# Binding a Leptospira OmpA family protein

The target is an OmpA family protein from Leptospira, possibly a single domain of it.

Target sequence: MLASLEGKRFQIEGHTDDTPTGIKGYTNWELASSRALNVLHTMIKAGMPEERISAASMGASRPALPNTSPENRSANRRIEIVIVPDLTNLPGMEELKKYSN

Our starting point is a 77-residue minibinder: SNYITFRLPADLIDAYDLKNLDIDFSGVTSDSDWAPRTPAKPFKDEVRDGDTLTGTGTITLKNGDVVKLKAIYVKKN

Folding the sequences together gives this model.
């Protein structure tokens, strides 16, 4: 997949707009998780080492734009791929080190 | 402290299978000059060919280096 990925770490963040899923027990946290995992699984299947990638859900909590128009809600429905050249420089890296075993 | 962030539209991930994601770091000369984390710009320059959609994106780092991203999606049946 990506020969230049040596030494890089990837966090795949899932995001939703503020529209409820309408499914009991399945909130925007679950939806954003599912989106992030979809991308993570594709990258692992294509050769990304499992120790270099993680998935996180932000649910609806981090809008890119106010959820005040259909266009803005569409922009909020997104995956963000955060790429870090050195794991020791990730925000909250002390907590993330628990997941790199 | 410096990061690179790309954004993929979730509507594409919901409706399409992501078949390939290529991130090209060949133009990057330093690990320490990456941009501070900011909200990623949306993917632009999407090209559709039947059930296949190809999207591209770029991030220009503080030192002028460019990281390129290419994603290939195939519509779910």
């Amino acid at each position: 997949m990506l020969a230049s990925l040596e030494g890089k770490r990837f966090q795949i963040e899932g995001h939703t707009d503020d529209t409820p899923t309408g499914i009991k027990g399945y909130t925007n946290w679950e939806l954003a998780s599912s989106r992030a995992l979809n991308v993570l699984h594709t990258m692992i299947k294509a050769g990304m080492p499992e120790e270099r990638i993680s998935a996180a859900s932000m649910g609806a909590s981090r809008p890119a734009l106010p959820n005040t128009s259909p266009e803005n809600r569409s922009a909020n429905r997104r995956i963000e791929i955060v790429i870090v050249p050195d794991l020791t420089n990730l925000p909250g890296m002390e907590e993330l080190k628990k997941y790199s075993n | 402290s410096n990061y690179i962030t790309f954004r993929l539209p979730a509507d594409l991930i919901d409706a399409y299978d992501l078949k390939n994601l290529d991130i090209d770091f060949s133009g990057v000369t330093s690990d320490s000059d990456w941009a501070p984390r900011t909200p990623a710009k949306p993917f632009k320059d999407e090209v559709r060919d039947g059930d296949t959609l190809t999207g591209t994106g770029t991030i220009t780092l503080k030192n002028g280096d460019v990281v390129k991203l290419k994603a290939i999606y195939v519509k779910k049946n």

The site includes an exposed strand edge, target I79 to I83, and a neighbouring helix bearing R35, V39, T42 and M43. The binder's first strand pairs with that edge, its first helix meets target R35 and R77, and its F25 and W34 lie near target K8.

All structures and binding outcomes here are computed, with nothing measured. Substitutions are always in the binder, and each design is compared with the baseline, the best so far.

## Design 1

What affinity change is expected from L8M, L21Q and W34Y? A decrease. Binder M8 and Q21 preserve their predecessors' contacts, but Y34, while hydrogen-bonding to target K8, lets go of I83 and V84. Lost nonpolar contact may be the cost, though the substitutions cannot be separated.

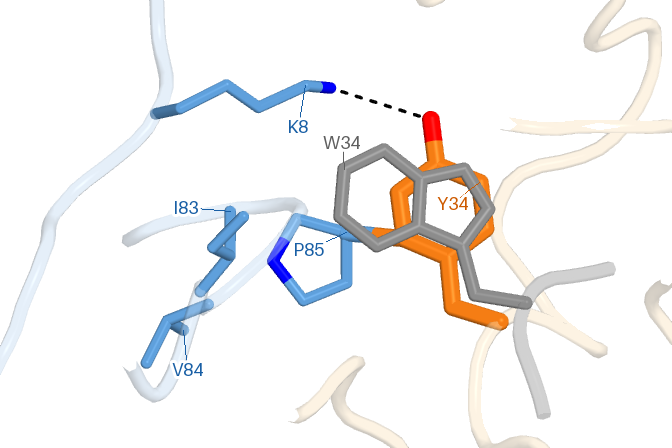
W34Y beside target K8, I83, V84 and P85, with the old side chain gray, the new one orange and target residues blue. Only one of the repeated predictions is pictured each time, with dashes for its possible hydrogen bonds; some don't hold up in repeat predictions, and the text doesn't count them.

## Design 2

Do F6Y, D22M and P39N strengthen the binder's hold? No, predicted binding weakens. Binder Y6 keeps its strand pairing, but its more polar ring trades target I83 for I81. Binder M22 settles against target M1, position 39 stays clear, and binder F25 loses target L5. No single cause stands out.

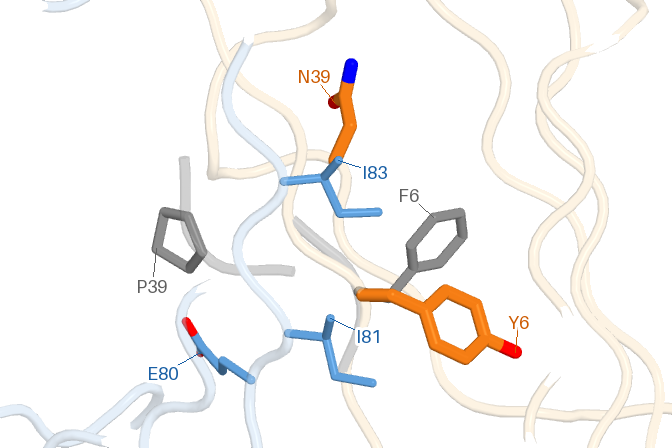
F6Y and P39N, with target E80, I81 and I83.

## Design 3

Does P9S make the binder stickier? Yes, it is predicted to, and this becomes the baseline. The proline only grazes target R77 and R78, and serine only R77, so contacts do not explain the gain. Perhaps serine relaxes the backbone where the first strand ends.

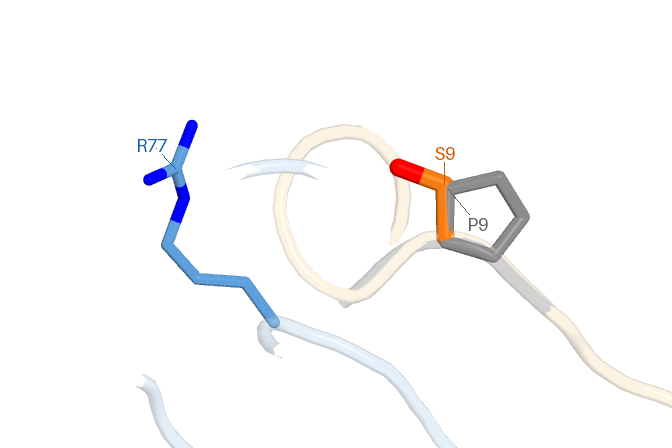
P9S near target R77.

## Design 4

How should we rate I4L, F6W, D14E and D31N? Very harmful, by prediction. Binder L4 touches target I83, but the bulkier W6 no longer does. Neutral N31 gives up a salt bridge to target K8. Binder E14 still pairs with target R35, yet neighbouring I13 leaves target N38 and V39, hinting at a disturbed binder helix.

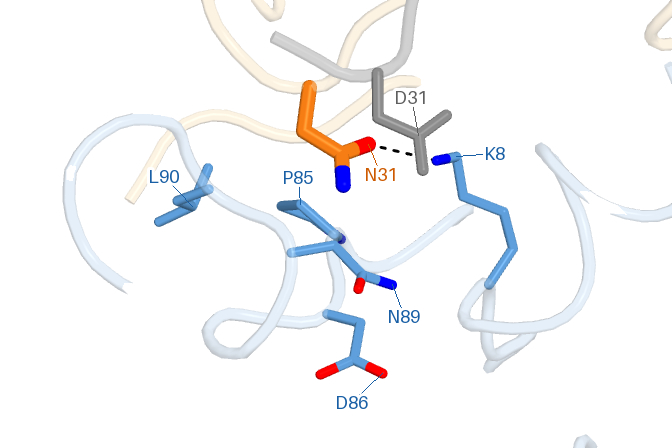
D31N with target K8, P85, D86, N89 and L90.

## Design 5

Do F6Q, R7M, D11W and F25Y give a gain-of-binding variant? No, the predicted loss is large, and no reliable pose emerges. In the baseline, binder R7 and D11 form salt bridges with target E80 and R77, while both phenylalanines touch target I83. Removing those charges and making the nonpolar contacts more polar could each contribute.

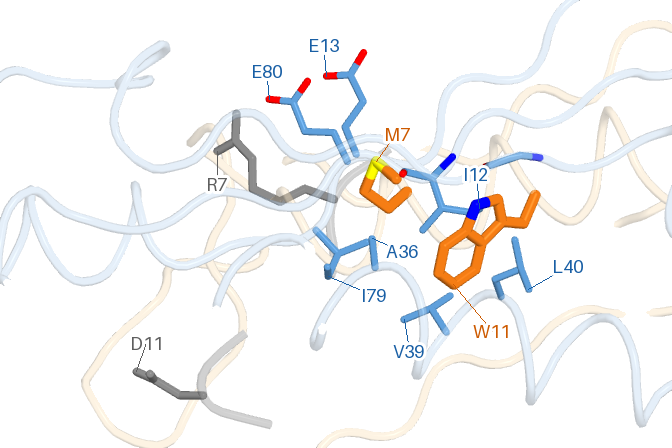
D11W and R7M laid onto the earlier pose, with target residues including E13, V39, I79 and E80.

## Design 6

What should N2D, Y3N, L18P and F25P do to affinity? Lower it sharply, the prediction says. Binder P18 loses target V39 and the backbone hydrogen bond to T42; proline has no amide hydrogen to donate. Binder P25 abandons target K8, F10 and I83. These losses look more serious than the modest changes at positions 2 and 3.

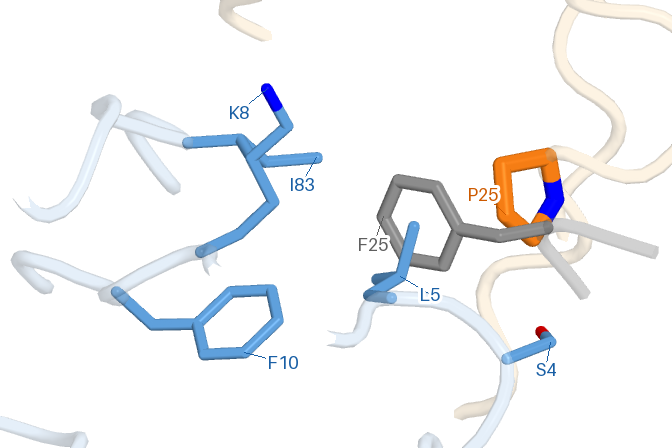
F25P with target S4, L5, K8, F10 and I83.

## Design 7

Does A10Q tighten the binder's grip? No, modelled binding is far weaker, with no dependable pose. Binder A10 nestles among target R35, R77 and R78, its backbone hydrogen-bonded to R77. So close an approach probably leaves no room for glutamine.

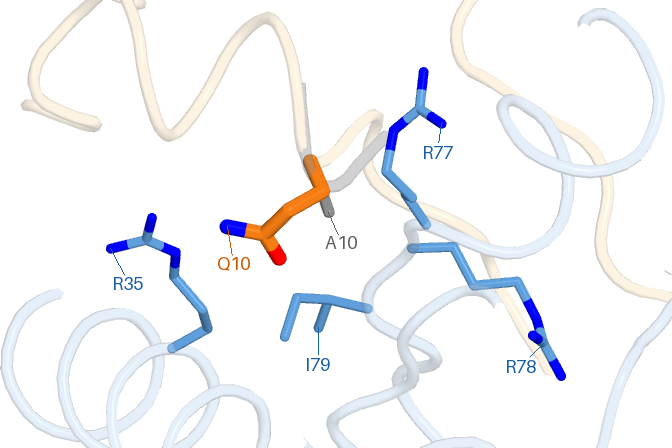
A10Q among target R35, R77, R78 and I79.

## Design 8

Is the binder stickier with L18Y? No, it is predicted to be much less sticky. Tyrosine retains leucine's contacts with target V39 and T42, including the backbone hydrogen bond, so these do not explain the drop. A broad ring may simply fit this helix face poorly.

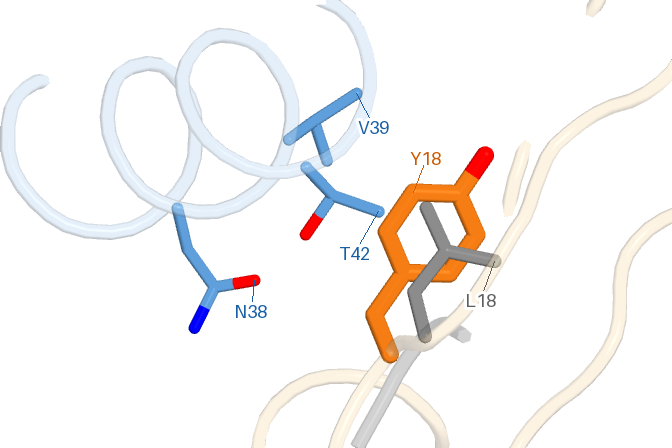
L18Y against target N38, V39 and T42.

## Design 9

How does W34V rate? Harmful, most likely. Tryptophan rests against target K8, I83 and P85, whereas valine makes no lasting contact. It appears too short to reach from this loop.

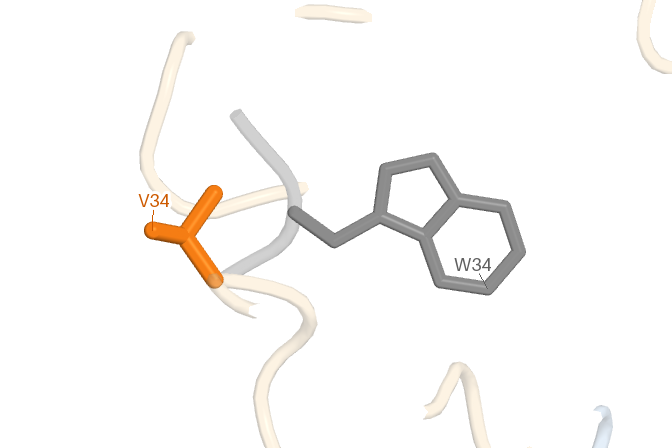
W34V, with the old binder laid onto the new pose and no target residue close enough to draw.

## Design 10

Should A10L, D11L, L18F and D31E count as a gain of binding? No, they bring a large predicted loss. The pose shifts and the strands pair differently: binder F6 now bonds to target I83 instead of I81. Binder L11 cannot form the salt bridge to target R77, and F18 leaves target T42, although E31 still pairs with target K8. Crowding at position 10 would fit design 7, but is not isolated here.

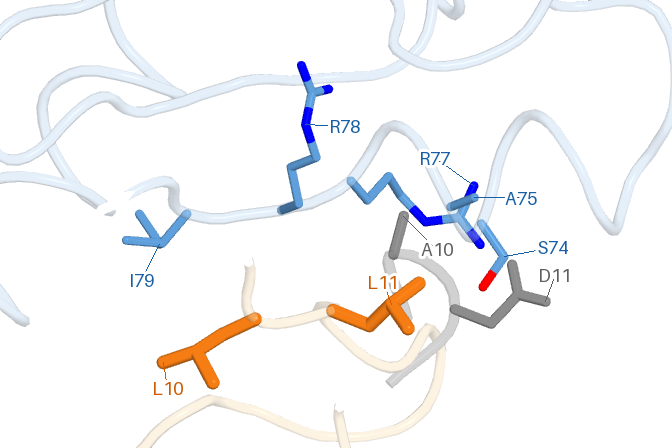
A10L and D11L, with the old binder laid onto the new pose, near target S74, A75, R77, R78 and I79.

## Design 11

What affinity change do we expect from Y3F, A10I, D14G and L21P? A steep decrease, with no trustworthy pose. Position 10 grows again, glycine removes the charge that paired with target R35, and proline may distort the binder strand that meets target M43. Any of these could outweigh the mild change beside target V82 and V84 at position 3.

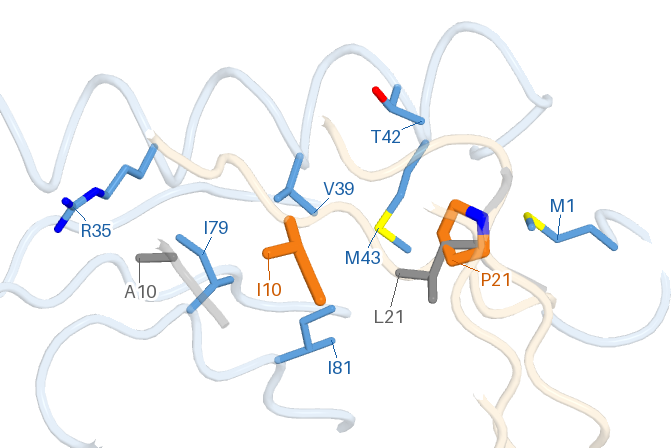
A10I and L21P laid onto the earlier pose, with target residues including R35, V39, M43 and I81.

## Design 12

Do D22K, D31S, T58E and K70T strengthen the hold? Yes, predicted binding improves, and all four enter the baseline. Binder S31 gives up the salt bridge to target K8, so that pairing is evidently dispensable here. The other new residues make no sustained target contact, leaving the gain unexplained.

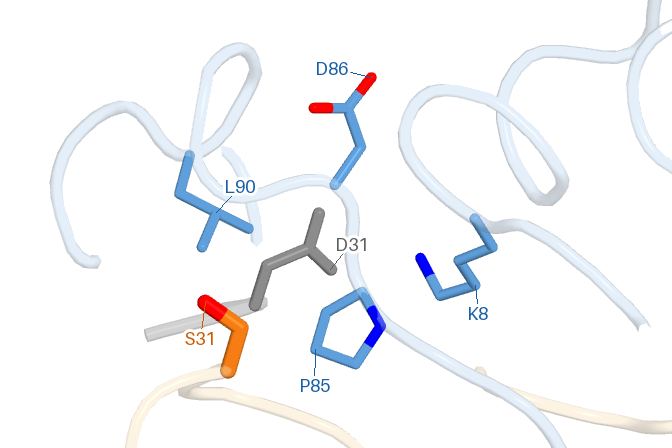
D31S with target K8, P85, D86 and L90.

## Design 13

Does R37K make the binder stickier? No, it is predicted to be about equally sticky, and the baseline stands. The loop position stays positive, and neither side chain engages the target.

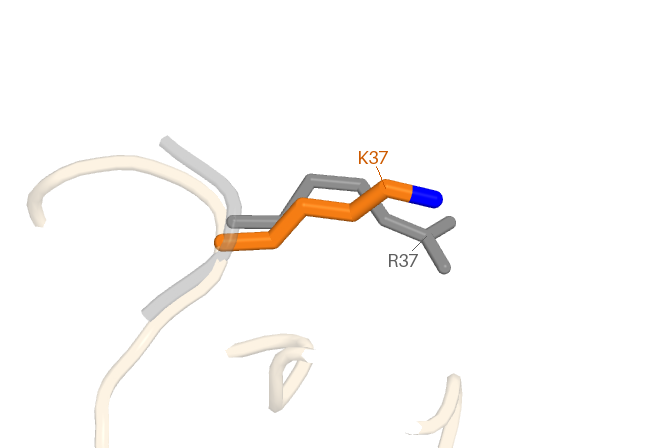
R37K, with no target residue close enough to draw.

## Design 14

How would we rate Y3K, L8K and L21I? Harmful, most likely. Binder I21 keeps leucine's contacts, while K3 loses target V84. Lysine at binder position 8 keeps the strand pairing but swaps target I81 for I79, and binder I13 loses target V39. A charge among these nonpolar side chains is a plausible culprit.

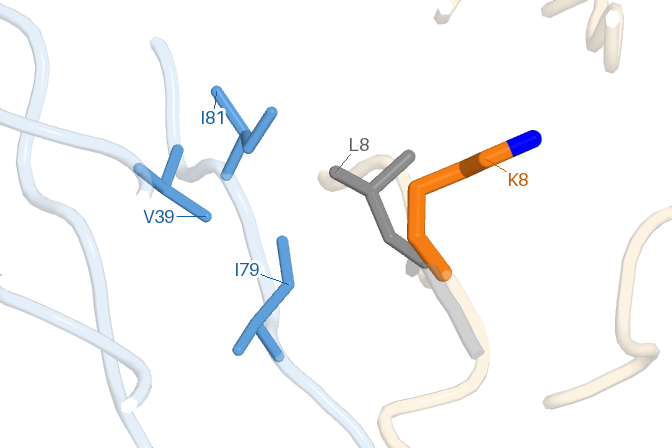
Binder L8K among target V39, I79 and I81.

## Design 15

Do D11E, S26L, T29D and T70I make a gain-of-binding variant? No, it is predicted to lose binding. Binder E11 preserves the salt bridge to target R77 but loses aspartate's snug contact with it. The other positions stay off the target, so the longer acid may matter, though indirect effects remain possible.

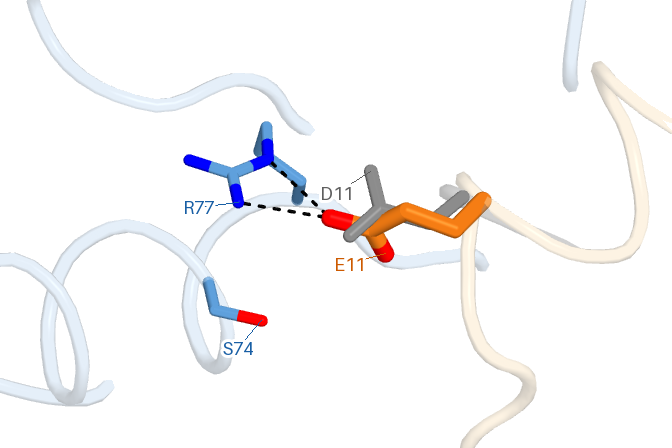
D11E with target S74 and R77.

## Design 16

What is the expected affinity change with Y3K, W34I and K68N? An increase, and all three join the baseline. Binder I34 leaves target K8 but lies along I83, V84 and P85, and binder N2 gains target P85. Binder K3 only brushes the target strand, and N68 sits apart. Isoleucine may reach where valine could not, though its share of the gain is unknown.

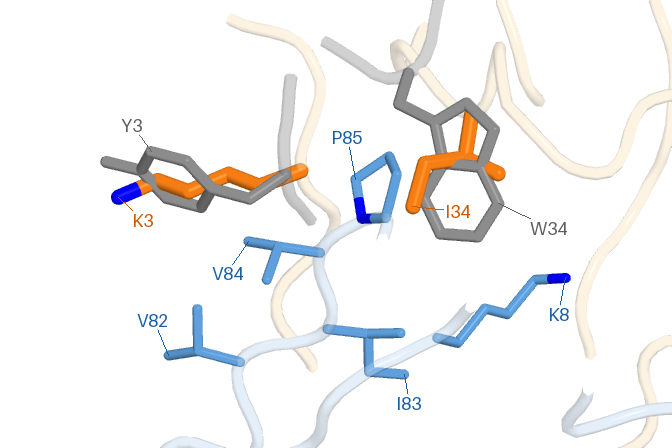
W34I and Y3K with target K8, V82, I83, V84 and P85.

## Design 17

Do I4L, D14E and S31R strengthen the grip? No, predicted binding is far weaker. Binder L4 and E14 keep their partners, target I83 and R35, while R31 brings a like charge near target K8. Binder I13 again loses target N38 and V39. Design 4 shares this loss along with I4L and D14E, casting suspicion on that pair without separating them.

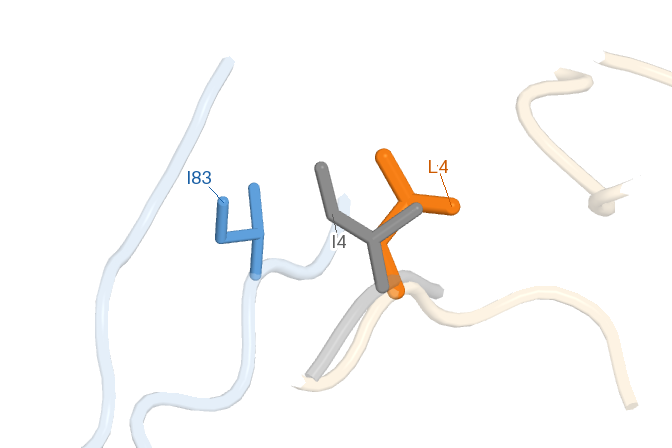
I4L beside target I83.

## What this target wants

The best is design 16, predicted to bind far better than the start. It carries Y3K, P9S, D22K, D31S, W34I, T58E, K68N and K70T.

Final sequence: SNKITFRLSADLIDAYDLKNLKIDFSGVTSSSDIAPRTPAKPFKDEVRDGDTLTGTGEITLKNGDVVNLTAIYVKKN

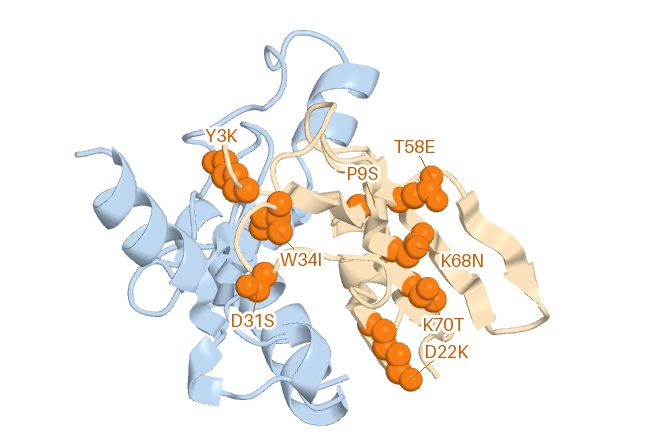
The final complex, with the target pale blue, the binder pale orange and side chains that differ from the start as orange spheres.

The predictions favor preserving the backbone pairing of binder I4, F6 and L8 with target I83, I81 and I79. Nonpolar side chains suit these positions, as they do binder I13, L18 and L21 along the target helix, and I23 and F25 near target F10 and I83. Position 34 appears to need enough nonpolar reach to meet target I83 and P85.

They also favor a tiny alanine at binder position 10, serine over proline at 9, and complementary charges: binder R7 for target E80, and the short acids D11 and D14 for target R77 and R35.

Avoid enlarging position 10 or placing an aromatic ring at 18. With less certainty, since these came in combinations, the predictions disfavor proline at 18, 21 or 25, polar or charged replacements at 6 and 8, and I4L together with D14E.